# Side-chain swaps in a minibinder against a halobacterial cupin

The target is a cupin domain-containing protein from Halobacteria.

Target sequence: MSPSVVSLDDLDGDPHAAVFPGEEPKTVRLTLDAGESVPAHQHPGRTVVCHVLSGEVEMALGDDEVTVGAGEVARFDGGQDISPTAVEPSVALLVLAERPE

Starting binder: MTFLELVKEFIEKYKDEYEMEIVGGNLSSDYFKKLSNEQLKKIIKREARLLLRDIKKDGVYLIGDIFLLIRKRR

All structures and binding outcomes here are computational predictions, and none has been measured.

## Step 1: p.Lys57Arg

With p.Lys57Arg, the design is expected to be a weaker binder than the starting sequence, which remains the template (the best design so far). Binder Lys57 sits in a loop and forms a salt bridge with target Asp81. Arginine keeps the positive charge, but the variant cannot be placed reliably on the target, so contacts do not explain the loss.

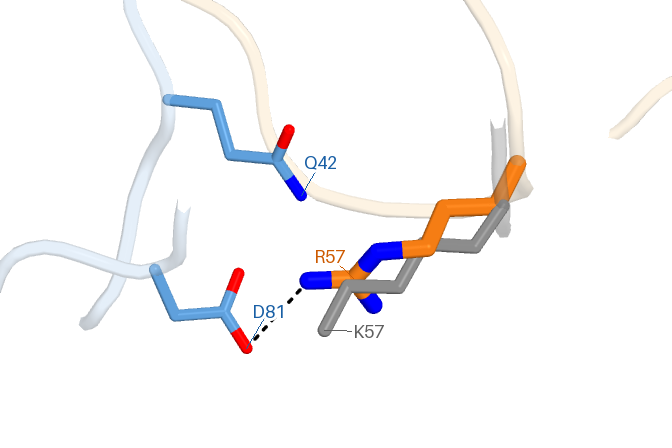
The p.Lys57Arg swap near target Gln42 and Asp81, with the old side chain gray, the new one orange and target residues blue. Only one of the repeated predictions is pictured each time, with dashes for its possible hydrogen bonds; the description keeps to bonds found in a majority of the models.

## Step 2: p.Arg49Tyr + p.Leu50Phe + p.Arg53Thr

Combining p.Arg49Tyr + p.Leu50Phe + p.Arg53Thr is expected to give a weaker binder. In the template's second helix, Arg49 pairs with target Glu98, Leu50 rests against target Gly45, Arg46 and Glu98, and Arg53 bonds to target Glu101 and the Arg99 backbone. None of the replacements holds a steady contact. New hydrogen bonds to the target backbone at Ala18 and Gly22 apparently fail to compensate.

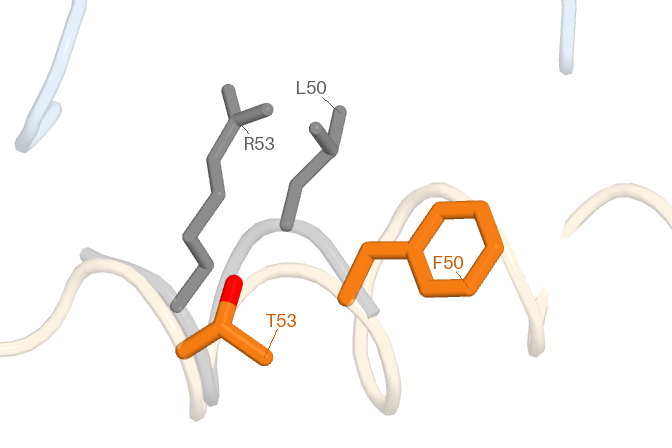
The p.Leu50Phe + p.Arg53Thr swaps, with the old binder overlaid on the new pose and no target residue close enough to draw.

## Step 3: p.Glu47Lys + p.Tyr61Phe

A much weaker binder is expected from p.Glu47Lys + p.Tyr61Phe. Binder Glu47, in helix 2, forms salt bridges with target Lys26 and Arg46, while Tyr61, in strand 2, lies against target Gln42 and Pro44. Reversing a charge beside two positive residues seems more disruptive than removing a hydroxyl, but the swaps are not separated and the resulting pose is uncertain.

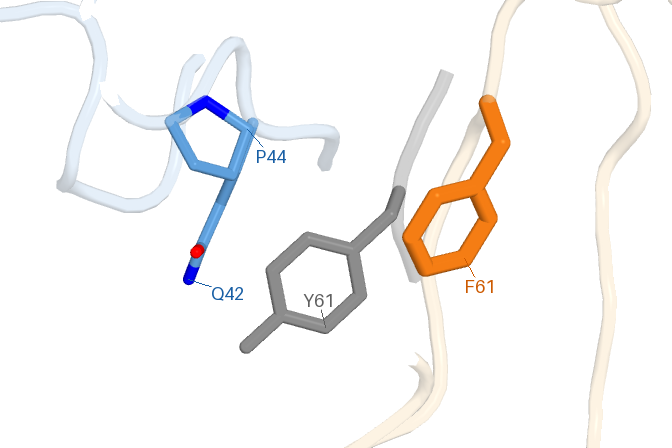
The p.Tyr61Phe swap beside target Gln42 and Pro44.

## Step 4: p.Val60Tyr

The p.Val60Tyr variant is expected to bind more weakly. Val60, in binder strand 2, touches target His41 and hydrogen-bonds backbone to backbone with target Gln42. A bulky ring might disturb that pairing, though no dependable pose emerges to confirm it.

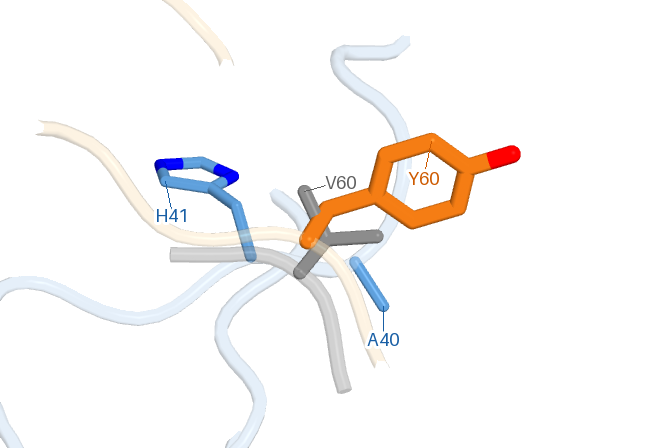
The p.Val60Tyr swap with target Ala40 and His41.

## Step 5: p.Asp54Ala

After p.Asp54Ala, the design is expected to be a far weaker binder. Asp54, in binder helix 2, nestles against target Pro44 and Gly45, hydrogen-bonds to the Gly45 backbone and forms a salt bridge with target Arg99. Alanine's methyl group can make neither polar interaction, which probably explains why the variant has no clear placement.

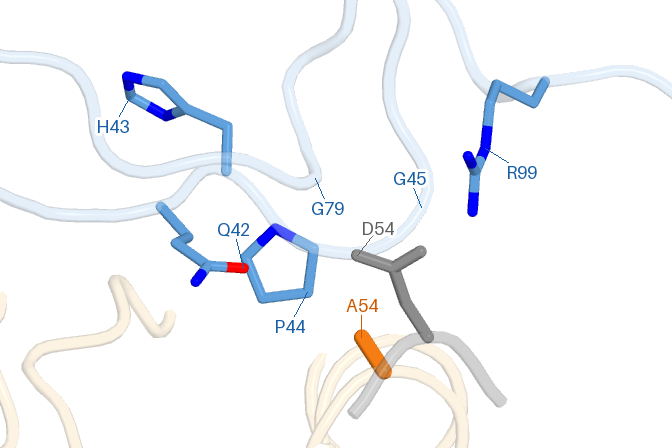
The p.Asp54Ala swap among target Gln42, His43, Pro44, Gly45, Gly79 and Arg99.

## Step 6: p.Arg46Tyr + p.Leu51Arg + p.Asp54Ile

The triple swap p.Arg46Tyr + p.Leu51Arg + p.Asp54Ile is also expected to be a much weaker binder. Helix 2 gives up binder Arg46, which pairs with target Glu24, along with Leu51, which covers target Pro44, and the Asp54 carboxylate. The new pose is unreliable. Step 5 suggests that losing Asp54 could suffice, but the other swaps may contribute.

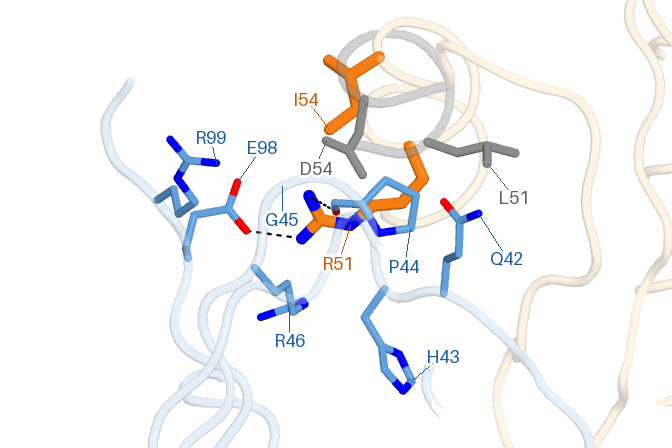
The p.Leu51Arg + p.Asp54Ile swaps near target Gln42 through Arg46, Glu98 and Arg99.

## Step 7: p.Tyr31Arg

With p.Tyr31Arg, predicted binding is essentially unchanged. Binder loop residue Tyr31 leans on target Ala18. Arginine also reaches target Leu11 and Ala17 and hydrogen-bonds to the Ala18 and Val19 backbone, while nearby binder residues pick up target Asp12 and Gly13. However, salt bridges to target Arg46 and Glu98 disappear, perhaps cancelling those gains. The template keeps Tyr31.

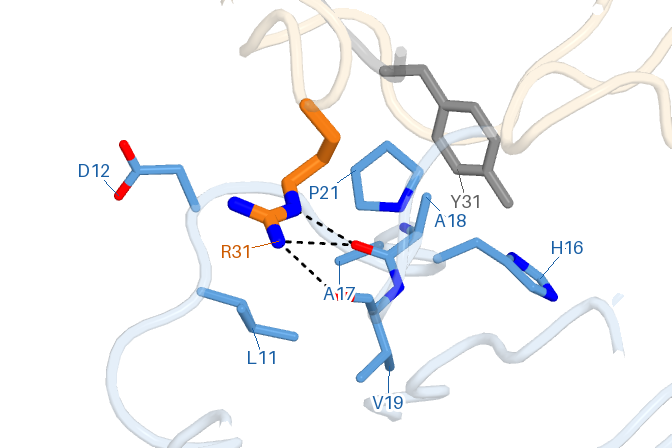
The p.Tyr31Arg swap with target Leu11, Asp12, His16 through Val19, and Pro21.

## Step 8: p.Leu35Tyr

The p.Leu35Tyr swap is expected to make a far weaker binder. Leu35, in a binder loop, makes a nonpolar contact with target Pro21. Tyrosine's larger, stiffer side chain may fit poorly against the proline ring, although the variant's position is too uncertain to show this.

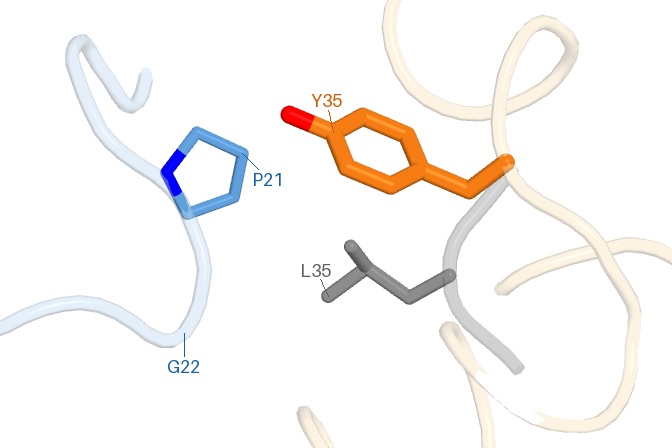
The p.Leu35Tyr swap next to target Pro21 and Gly22.

## Step 9: p.Leu62Ile

A weaker binder is expected from p.Leu62Ile. Leu62, in binder strand 2, contacts target His41 and His43 and pairs its backbone with target Gln42. With isoleucine, the binder adopts a different pose and the residue touches target Lys26 instead. Branching closer to the backbone may be awkward in the original arrangement.

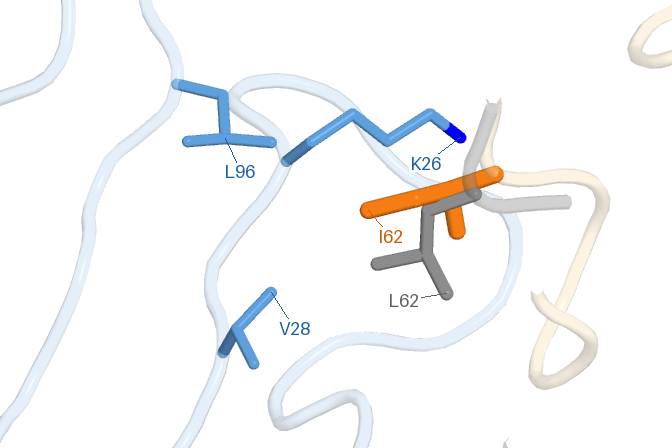
The p.Leu62Ile swap near target Lys26, Val28 and Leu96, with the old binder overlaid on the new pose.

## Step 10: p.Glu47Thr + p.Leu62Ile + p.Phe67Leu

Together, p.Glu47Thr + p.Leu62Ile + p.Phe67Leu are expected to weaken binding. Besides repeating the previous swap, they remove the binder charge facing target Lys26 and Arg46 and the strand 3 ring that meets target His41. No trustworthy pose results, and the loss cannot be divided among the three.

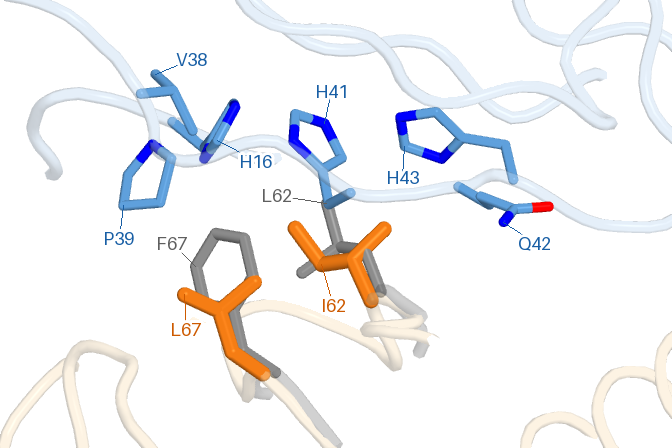
The p.Leu62Ile + p.Phe67Leu swaps with target His16, Val38, Pro39 and His41 through His43.

## Step 11: p.Leu50Phe

On its own, p.Leu50Phe is expected to give a much weaker binder. Binder Leu50 fits against target Gly45, Arg46 and Glu98, where a phenyl ring may be too large, and the variant finds no convincing placement. Why the same swap costs less in the company of the others in step 2 is unclear.

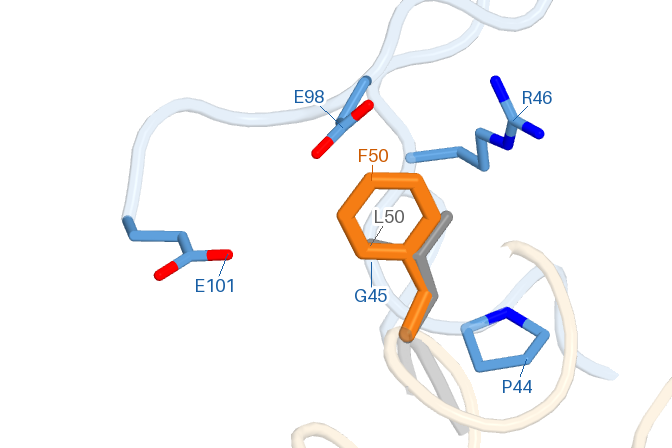
The p.Leu50Phe variant overlaid on the template's pose, near target Pro44, Gly45, Arg46, Glu98 and Glu101.

## Step 12: p.Leu35Gly

The p.Leu35Gly design is expected to be a far weaker binder. Glycine removes the side chain that meets target Pro21 and may loosen the binder loop, and the pose is again doubtful. Since both tyrosine and glycine fare badly, this position seems to favor a medium-sized aliphatic group.

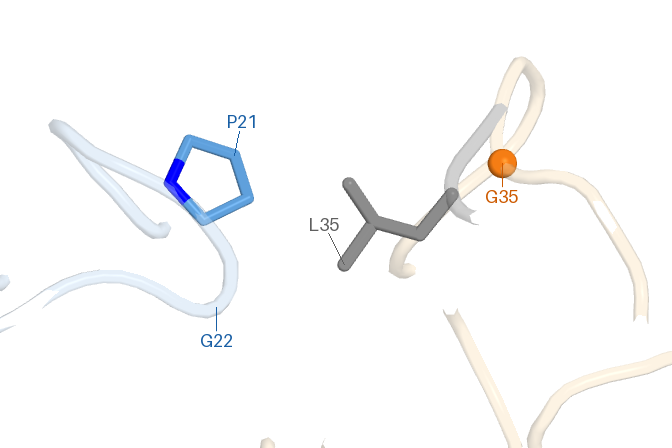
The p.Leu35Gly swap beside target Pro21 and Gly22.

## Step 13: p.Ile44Leu + p.Leu62Glu

The p.Ile44Leu + p.Leu62Glu design is expected to be a stronger binder and becomes the template. Binder Glu62 keeps the backbone pairing with target Gln42, adding a salt bridge to target Lys26 and a hydrogen bond to target His43. A carboxylate plausibly suits these polar neighbors better than leucine does. Binder position 44, in helix 2, has no steady target contact before or after, but it could act indirectly, so the gain belongs to the pair.

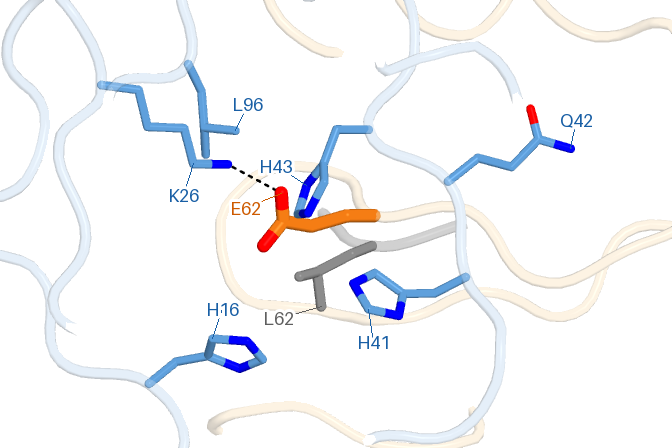
The p.Leu62Glu swap among target His16, Lys26, His41, Gln42, His43 and Leu96.

## Step 14: p.Arg46Asn

Against the new template, p.Arg46Asn is expected to bind about equally well. The binder trades a salt bridge with target Glu24 for a hydrogen bond, and no longer holds this positive charge near target Arg46. Lost attraction and relieved repulsion may balance. Despite added contacts with target Gly45 and Val38 elsewhere, the swap is not kept.

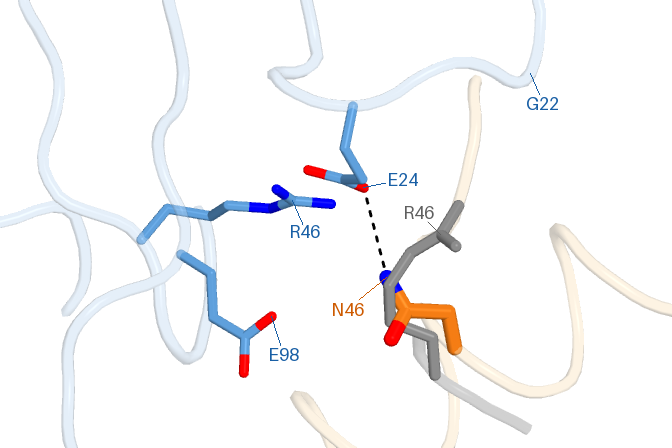
The binder's p.Arg46Asn swap with target Gly22, Glu24, Arg46 and Glu98.

## Step 15: p.Leu51Tyr + p.Lys57Val

Pairing p.Leu51Tyr + p.Lys57Val is expected to produce a much weaker binder. Tyrosine may crowd target Pro44, where binder Leu51 rests, and valine cannot form a salt bridge with target Asp81. With no reliable pose and neither swap tried alone, both explanations remain tentative.

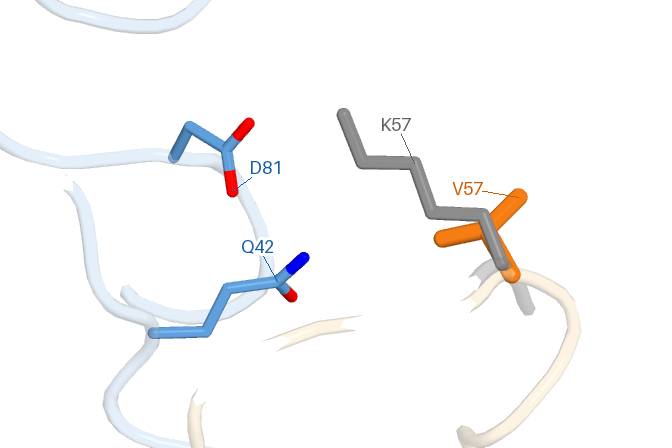
The p.Lys57Val swap near target Gln42 and Asp81, with the variant overlaid on the template's pose.

## Step 16: p.Lys57Arg

This time, p.Lys57Arg is expected to be neither a stronger nor a weaker binder, and the template stays as it is. Either side chain forms the salt bridge with target Asp81. The contrast with step 1 suggests that a swap's effect depends on the rest of the binder.

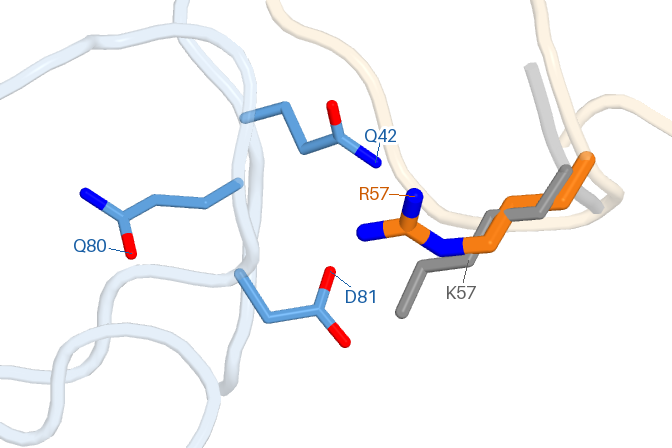
The p.Lys57Arg swap with target Gln42, Gln80 and Asp81.

## Step 17: p.Phe67His

A stronger binder is expected from p.Phe67His, which is carried forward. Both rings lie against target His41, but the smaller, more polar histidine may suit that neighbor better. Elsewhere, binder Tyr31 gains contact with target His16, and binder Arg46 hydrogen-bonds to the target Gly22 backbone. The local contact alone does not explain the gain.

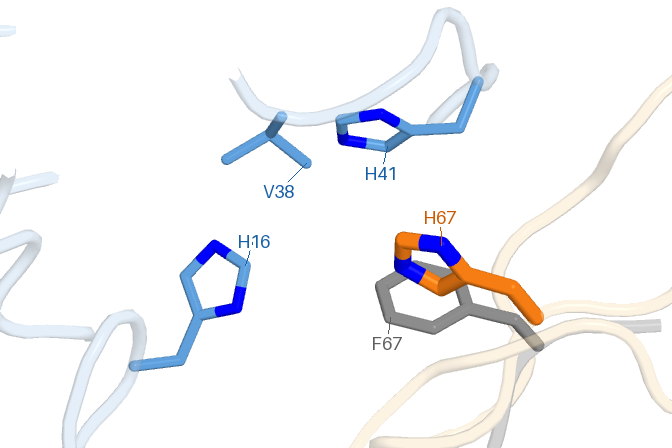
The p.Phe67His swap near target His16, Val38 and His41.

## Step 18: p.Leu50Gln

With p.Leu50Gln, the design is expected to be a far weaker binder. Glutamine only grazes the target patch around Gly45, Arg46 and Glu98 that leucine covers. Binder Arg46 replaces Arg49 as the partner of target Glu98, and the contacts gained in step 17 vanish. Taken with p.Leu50Phe, this suggests that both leucine's shape and its nonpolar character matter.

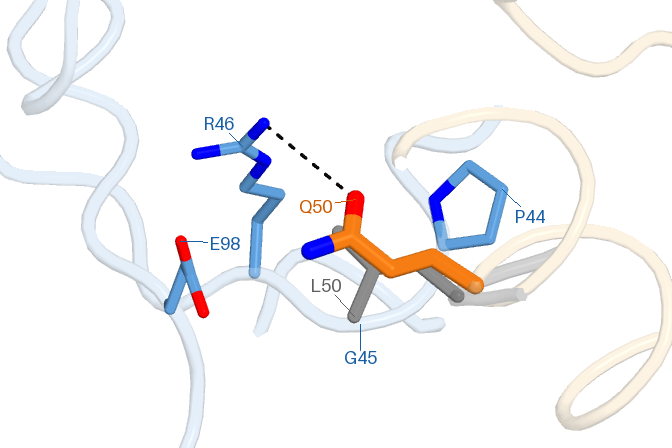
The p.Leu50Gln swap against target Pro44, Gly45, Arg46 and Glu98.

## Step 19: p.Tyr31Asn + p.Arg46Asn + p.Lys57Asn

The combination p.Tyr31Asn + p.Arg46Asn + p.Lys57Asn is expected to be a stronger binder and becomes the template. Binder Asn31 gives up tyrosine's contacts with target His16 and Ala17 but stays against Ala18 and hydrogen-bonds to its backbone. Binder Asn46 only brushes the target, losing bonds to Gly22 and Glu24 along with the like-charge approach to target Arg46. Binder Asn57 hydrogen-bonds to target Gln42, whereas Lys57 by now hardly reaches Gln42 or Asp81. Although p.Arg46Asn alone is neutral on an earlier template, no single swap can be credited here.

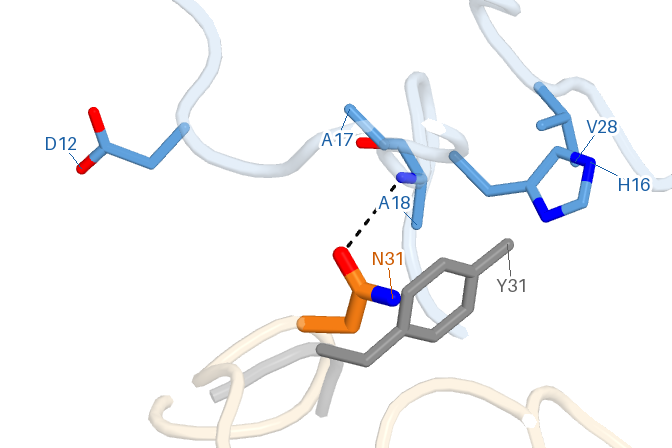
The p.Tyr31Asn swap with target Asp12, His16, Ala17, Ala18 and Val28.

## The resulting design and what the target favors

The best design carries p.Tyr31Asn + p.Ile44Leu + p.Arg46Asn + p.Lys57Asn + p.Leu62Glu + p.Phe67His. It is expected to be a far stronger binder than the start, and its interface is predicted with confidence.

Final binder: MTFLELVKEFIEKYKDEYEMEIVGGNLSSDNFKKLSNEQLKKILKNEARLLLRDIKNDGVYEIGDIHLLIRKRR

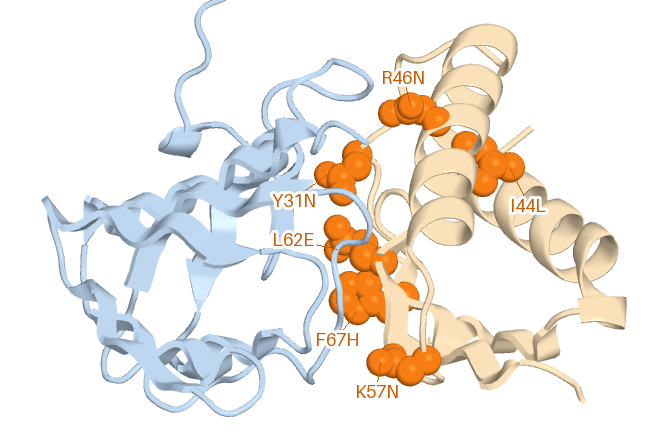
The whole final complex, with the target pale blue, the binder pale orange and side chains that differ from the start as orange spheres.

In binder helix 2, the predictions favor leucines at 50 and 51 against the target's Pro44 to Arg46 stretch. Acids flank them: Glu47 for target Lys26 and Arg46, and Asp54 for target Arg99 and the Gly45 backbone. Binder Arg49 and Arg53 engage target Glu98 through Glu101. Of these positions, only 50 and 54 are backed by single swaps, as is the loop's Leu35 against target Pro21.

In the binder's strands, the predictions favor backbone pairing of Val60 and Glu62 with target Gln42, a carboxylate at 62 facing target Lys26 and His43 (introduced together with Leu44), and histidine at 67 beside target His41. Binder positions 31, 46 and 57 are more adaptable, and asparagines are favored there as a set.

The predictions argue against an aromatic or polar replacement for Leu50, tyrosine or glycine at 35, tyrosine at 60, isoleucine at 62 and losing the acid at 54. Combinations that replace Glu47 or Leu51 also fare poorly. Extra contacts alone do not guarantee stronger predicted binding, especially when existing salt bridges are lost in exchange.